The target is a co-chaperone DjlA N-terminal domain-containing protein from Planctomycetota, possibly just one domain of it, and the binder is a nanobody. All structures and binding effects here are inferred by computation rather than observed.

Target sequence: MPQFRAMMERMLADGQIDAQEVEELRAFLYADGKIDRKEAEFLLELHRRIERVTPAFERFFYQAIKSHILTDGAIDREEVTWLRSMILADGKVDEREKKLLRELKGEAKAISPEFDQLYAECILA

Starting nanobody, numbered sequentially along the chain: QVQLQESGGGSVQAGGSLRLSCVASGSIRRIFLMDWYRQAPGKQRELVAGIFSAGLTKYGDFVKGRFTISRDNAKNTVYLQMDSLKPEDTAVYYCAAIIKDLGGDSGDYWGHGTQVTVSS

Predicted structure:
């Protein structure tokens, strides 16, 4: 919403987010102890806007996305739909996204048939 | 139901100092960022200084060490110490903040502004 865009603009001074700014993002996104869908989508837009992805931001980004997906321990049809749109947005699955999918499969308490299909498509391709 | 109130504006001679204050009040759960903007007649609003909840500070390029932002978390107050003032610093100074209210909604809040006038 407007507050997320205002926060993004105030953080992107040089086209990247360094470790100190990651700490501010952590405070902002985890204010209630978890990341909701709106905050996850803010983080996706922020990732697209960054000119140069720092290692600190990359690690934070993927951990935050995983935390969102695993909020209740289950990966249901709705989460898979969202994951599919995120991962396949540019038509390719990179090694970091494959790592995310492997971690989700290993850490979820319950997974859906839709997730198994996405996993097979992305890992076996 | 969140409000920002600036104070401390006024007139000074070039080379002088002013201290602006901004108090956030109302249904506040958490303040993520408080910052100062300024706008001179006929110009675009520009960032002066900001302070984030974990302590990161940022300054507009024109500040060049002359201003210092600080805060008192117990009072939900941010301060702008403005030293070595120049006539070019004449503007309305606005406080802004990103705040999560007690209902859990975050918003981008703005004060009404305080006039700073620096005479030659």

The nanobody sits on a mostly helical surface. In CDR1, F32 lies against target A27, F28 and A31, while L33 and D35 meet target R10, as does framework Y37. CDR2 gathers around target E24 and reaches target M7, M11 and E21. CDR3 touches target Q3, A6, M7, R10 and D32. This design is the first reference, against which mutants are compared until one replaces it.

## Mutant 1: D108E

D108 in CDR3 forms a salt bridge with target R10. If it were lengthened to glutamate, binding would probably improve. E108 leaves R10 and packs against target P2. In the framework, L47 gains contact with R10 and Y37 loses its hydrogen bond to it. These exchanges do not clearly explain the gain. D108E enters the reference.

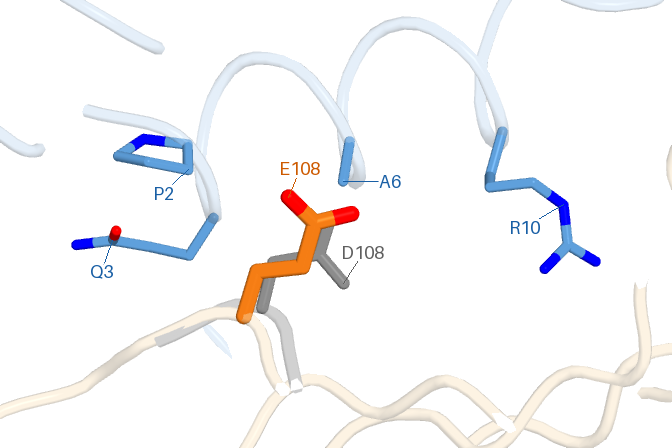
D108E near target P2, Q3, A6 and R10, with the old side chain gray, the new one orange and target residues blue. Only one of the repeated predictions is pictured each time, with dashes for its possible hydrogen bonds; the text counts only contacts that most of the models share.

## Mutant 2: L33F

L33 in CDR1 rests against target R10. When L33F is applied, binding should stay about the same. The ring also rests on R10. Binder R29 and R30 add contacts, but L47 loses its own, and S53 and G55 lose backbone hydrogen bonds to target E24. Gains and losses may cancel. The reference keeps L33.

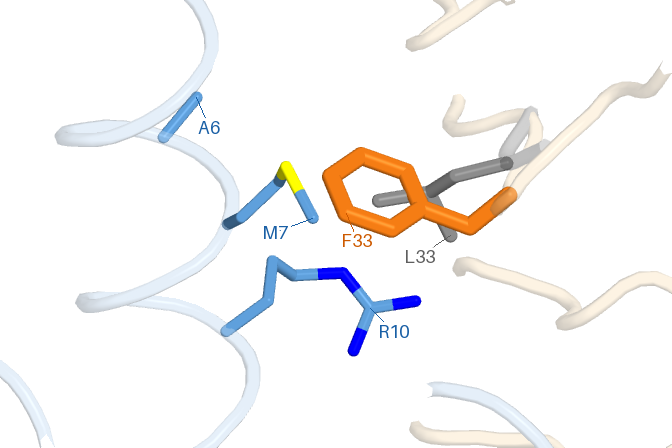
L33F with target A6, M7 and R10.

## Mutant 3: A54L

A54 in CDR2 makes only a backbone hydrogen bond to target E24. Binding-wise, the A54L variant is predicted to be improved. Leucine keeps that bond and packs against target E23, E24 and A27. Glutamates have nonpolar stems, and covering these along with the alanine probably accounts for the gain. A54L is carried forward.

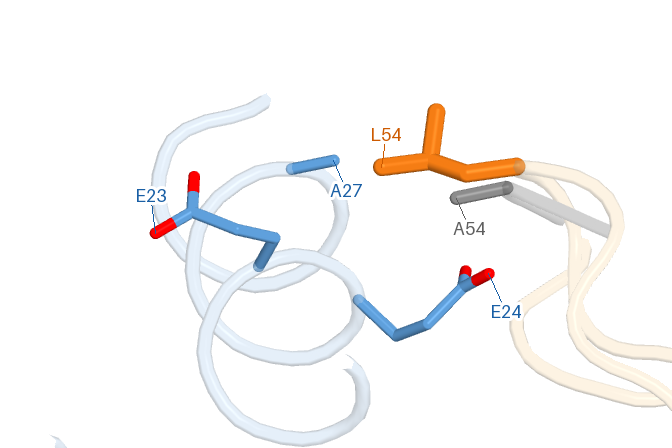
A54L with target E23, E24 and A27.

## Mutant 4: I98F

I98 in CDR3 touches target A6 and M7. With phenylalanine here, the model gives a better binder. F98 keeps M7 and reaches target F4 and F28, while binder L33 picks up A6. The larger ring appears to fill a hydrophobic patch that isoleucine only partly covers. I98F joins the reference.

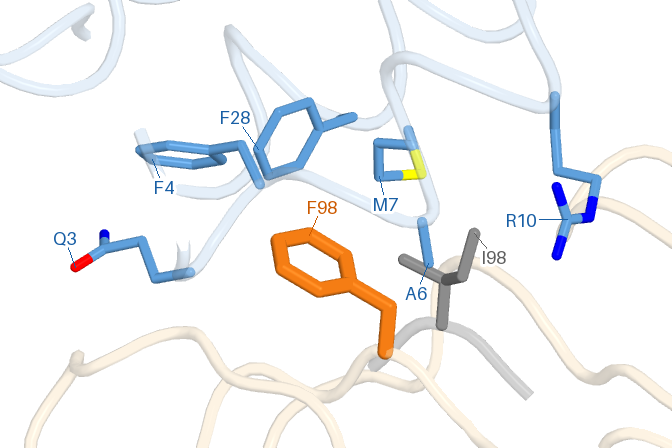
I98F with target Q3, F4, A6, M7, R10 and F28.

## Mutant 5: F52N

F52 in CDR2 lies against target M7, R10, M11 and E24. Note on F52N: predicted binding drops sharply. Asparagine only grazes R10, the nanobody shifts, and CDR1 contacts rearrange, costing the salt bridge from binder R29 to target D32. A small polar amide probably cannot replace a ring seated against two methionines. F52 stays.

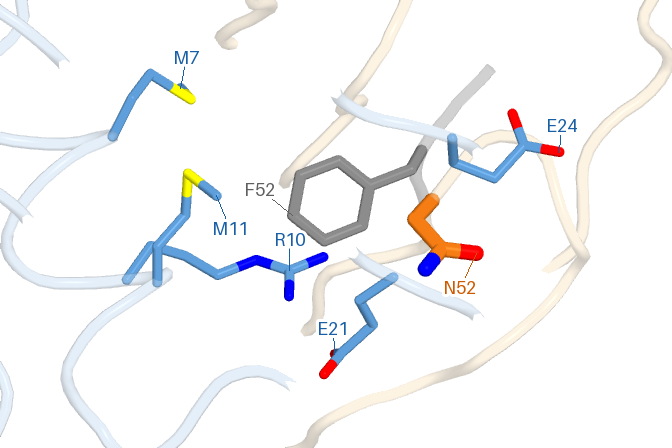
F52N with target M7, R10, M11, E21 and E24.

## Mutant 6: K58W

In the current reference, K58 in CDR2 forms salt bridges with target D14 and E21. The K58W variant is dropped, as it is expected to bind far worse. Tryptophan packs against target R10 and A13, but both bridges are gone. The extra nonpolar surface seems a poor trade for a positive charge beside two carboxylates.

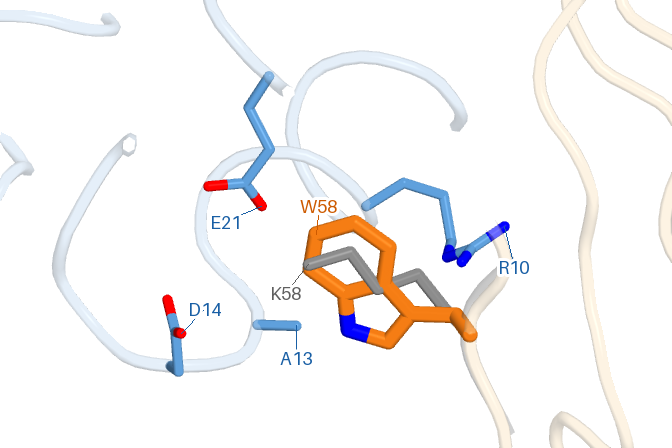
K58W with target R10, A13, D14 and E21.

## Mutant 7: S53N

S53 in CDR2 makes a backbone hydrogen bond to target E24. If asparagine took its place, binding would probably be much the same. The bond persists, and binder Y37 gains one to target R5. A contact made through the backbone plausibly depends little on which small polar side chain is attached. The reference keeps S53.

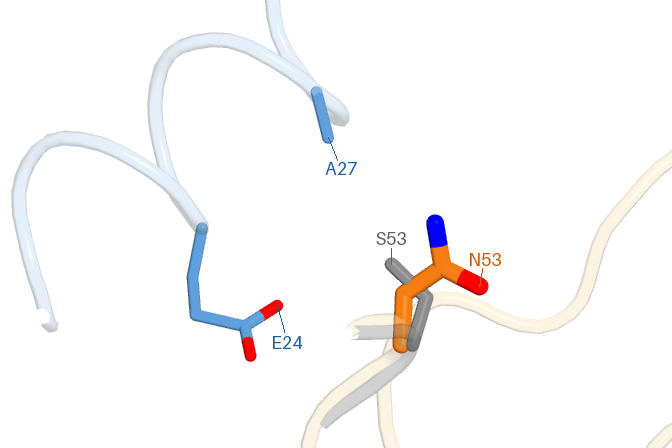
S53N with target E24 and A27.

## Mutant 8: L56F

L56 in CDR2 packs against target Q20, E21 and E24, with a backbone hydrogen bond to E24. When L56F is applied, binding should weaken. Phenylalanine makes the same contacts, so they do not explain the loss. A rigid ring may simply fit this polar surface less well. L56 stays.

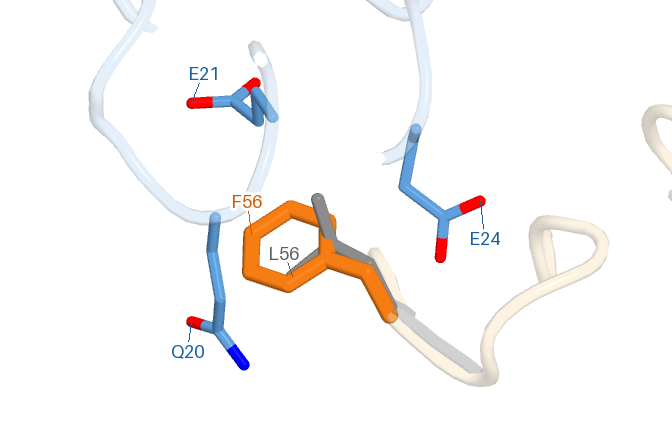
L56F with target Q20, E21 and E24.

## Mutant 9: E108Q

In the current reference, E108 in CDR3 forms a salt bridge with target R5. In predicted binding, the E108Q variant is impaired. Glutamine packs against target A6 instead, and binder L33 loses contact with target M7. Since the two side chains are nearly the same size, the missing charge is the likely cause. E108 is retained.

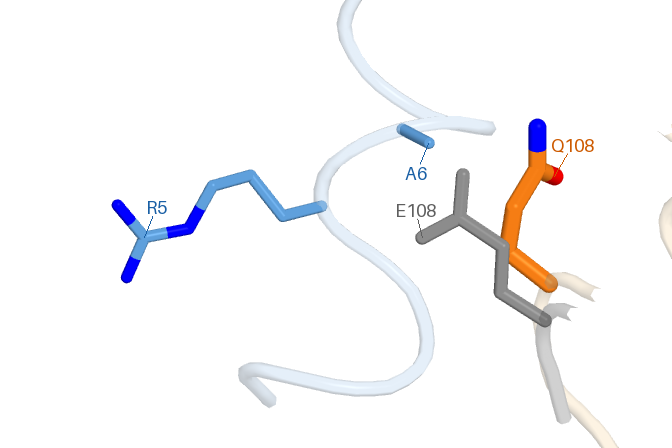
E108Q with target R5 and A6.

## Mutant 10: L54A

L54 in CDR2 covers target E23, E24 and A27, and this substitution restores the starting alanine. The computed result is a far worse binder. The backbone bond to E24 survives but the side-chain packing disappears, and a new contact from binder R30 to target A31 does not compensate. This supports the inference that leucine helps through its packing. L54 stays.

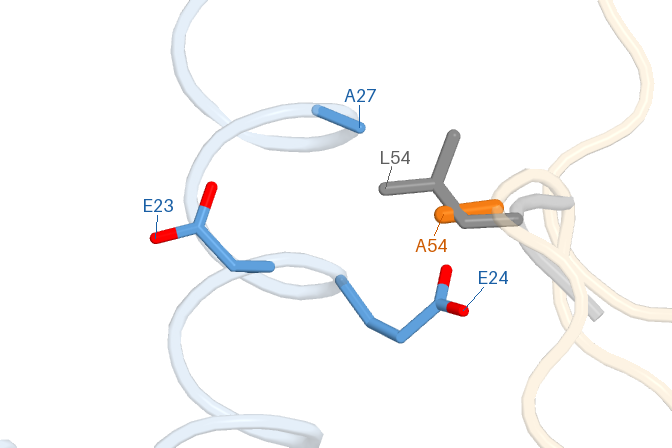
L54A with target E23, E24 and A27.

## Mutant 11: D35W

D35 in CDR1 forms a salt bridge with target R10. Note on D35W: modelled binding falls steeply. Tryptophan contacts target M7 instead and the nanobody shifts, with L33 losing target A6 and R10, and F32 moving from target A31 to E24 and L25. Lost charge and added bulk may both contribute, and this mutant cannot separate them. D35 stays.

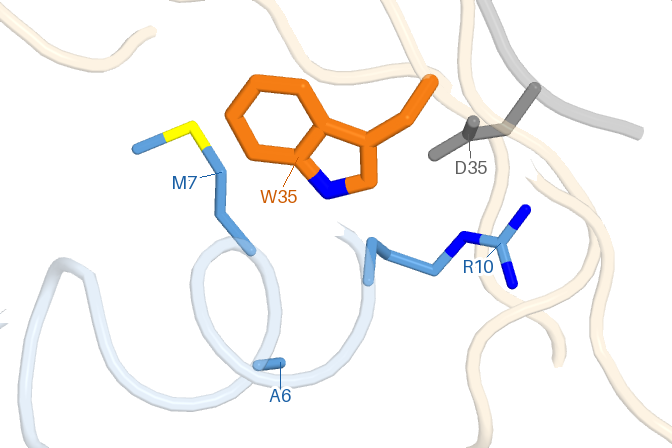
D35W with target A6, M7 and R10.

## Mutant 12: G107T

G107 in CDR3 only brushes target Q3. The G107T variant brings no clear gain or loss in predicted binding. Threonine finds no lasting contact with the target, which suggests that this position lies at the margin of the interface. The reference keeps G107.

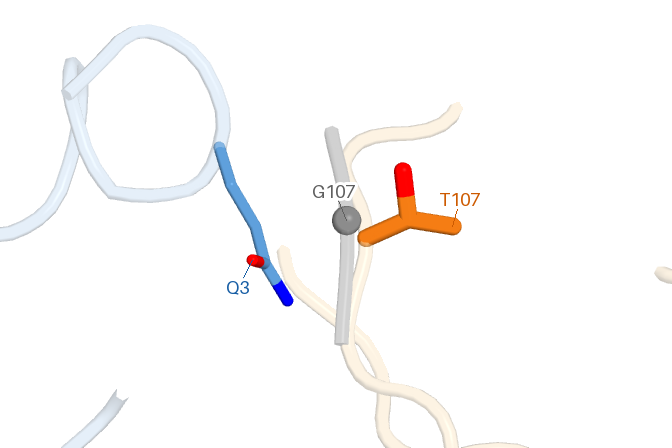
G107T with target Q3.

## Mutant 13: F32W

Binder F32 in CDR1 rests on target F28 and A31. If it were enlarged to tryptophan, binding would probably suffer. W32 touches the same residues, but binder R29 loses its salt bridge to target D32, and K100 its bridge to target E39. Binder K58 and F98 add some packing, apparently too little to compensate. The larger ring may disturb the nearby charge pairs. F32 stays.

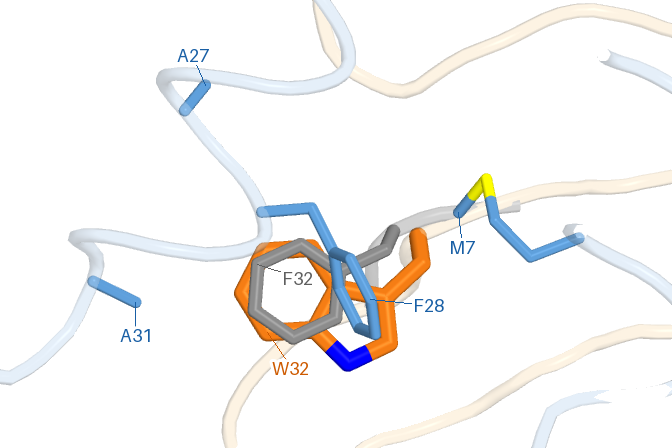
F32W with target M7, A27, F28 and A31.

## Mutant 14: L56T

L56 in CDR2 lies along target Q20, E21 and E24. When L56T is applied, binding should remain about level. Threonine gives up E21 but still packs against Q20 and E24 and adds hydrogen bonds to both. These polar contacts may offset the smaller nonpolar surface, so this position seems to accept either chemistry in a side chain smaller than phenylalanine. The reference keeps L56.

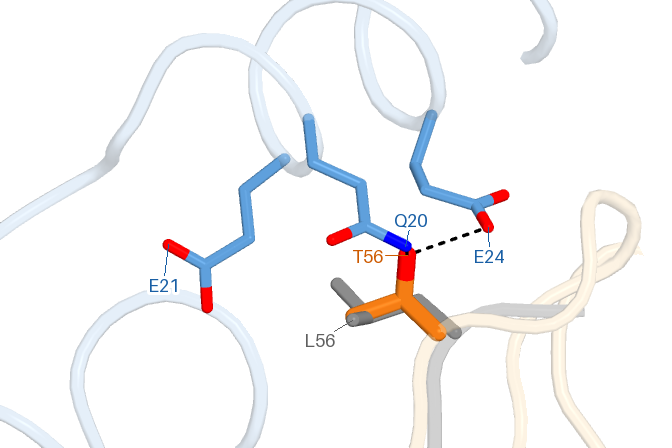
L56T with target Q20, E21 and E24.

## Mutant 15: F98V

F98 in CDR3 contacts target F4, M7 and F28. Binding-wise, the F98V variant is predicted to be weaker. Valine touches only M7. Like the original isoleucine, it misses both target phenylalanines, which suggests that hydrophobicity alone is not enough here without reach. F98 stays.

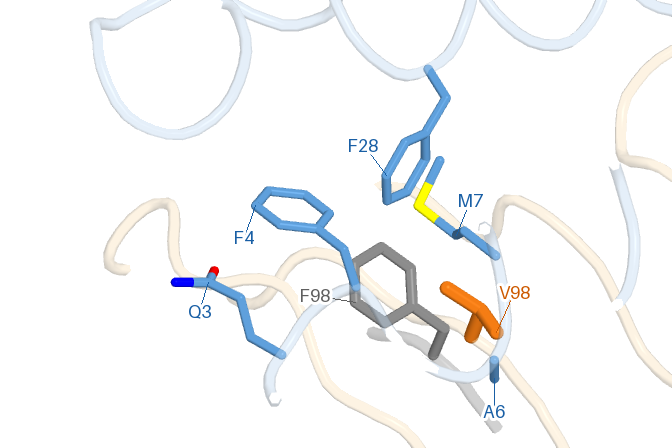
F98V with target Q3, F4, A6, M7 and F28.

## The resulting design

The best design overall is mutant 4, carrying A54L, I98F and D108E. It is predicted to bind far better than the start, and its interface is modelled with confidence.

Final sequence: QVQLQESGGGSVQAGGSLRLSCVASGSIRRIFLMDWYRQAPGKQRELVAGIFSLGLTKYGDFVKGRFTISRDNAKNTVYLQMDSLKPEDTAVYYCAAFIKDLGGDSGEYWGHGTQVTVSS

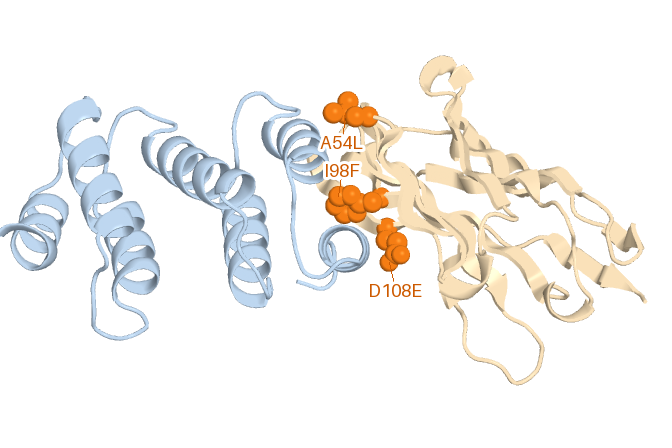
The whole final complex, with the target pale blue, the binder pale orange and the side chains that differ from the start as orange spheres.

## What this target wants

The predictions favor a hydrophobic center flanked by complementary charges. The center calls for phenylalanine at binder 52 against target M7 and M11, at 98 against target F4, M7 and F28, and at 32 against target F28 and A31. Leucine at binder 54 extends the packing over target E23, E24 and A27, while the CDR2 backbone holds target E24.

Among the charges, the models favor binder D35 facing target R10, E108 facing target R5, and K58 facing target D14 and E21. Binder R29 and K100 also pair with target acids, though neither is substituted here. Binder positions 33, 53 and 107 tolerate the substitutions tried without benefiting, and 56 accepts leucine or threonine.

The predictions argue against shrinking the side chains at binder 52, 54 or 98, removing the charge at 108, placing tryptophan at 32, 35 or 58, or placing phenylalanine at 56. Added bulk appears to help where it reaches uncovered nonpolar surface without costing a salt bridge.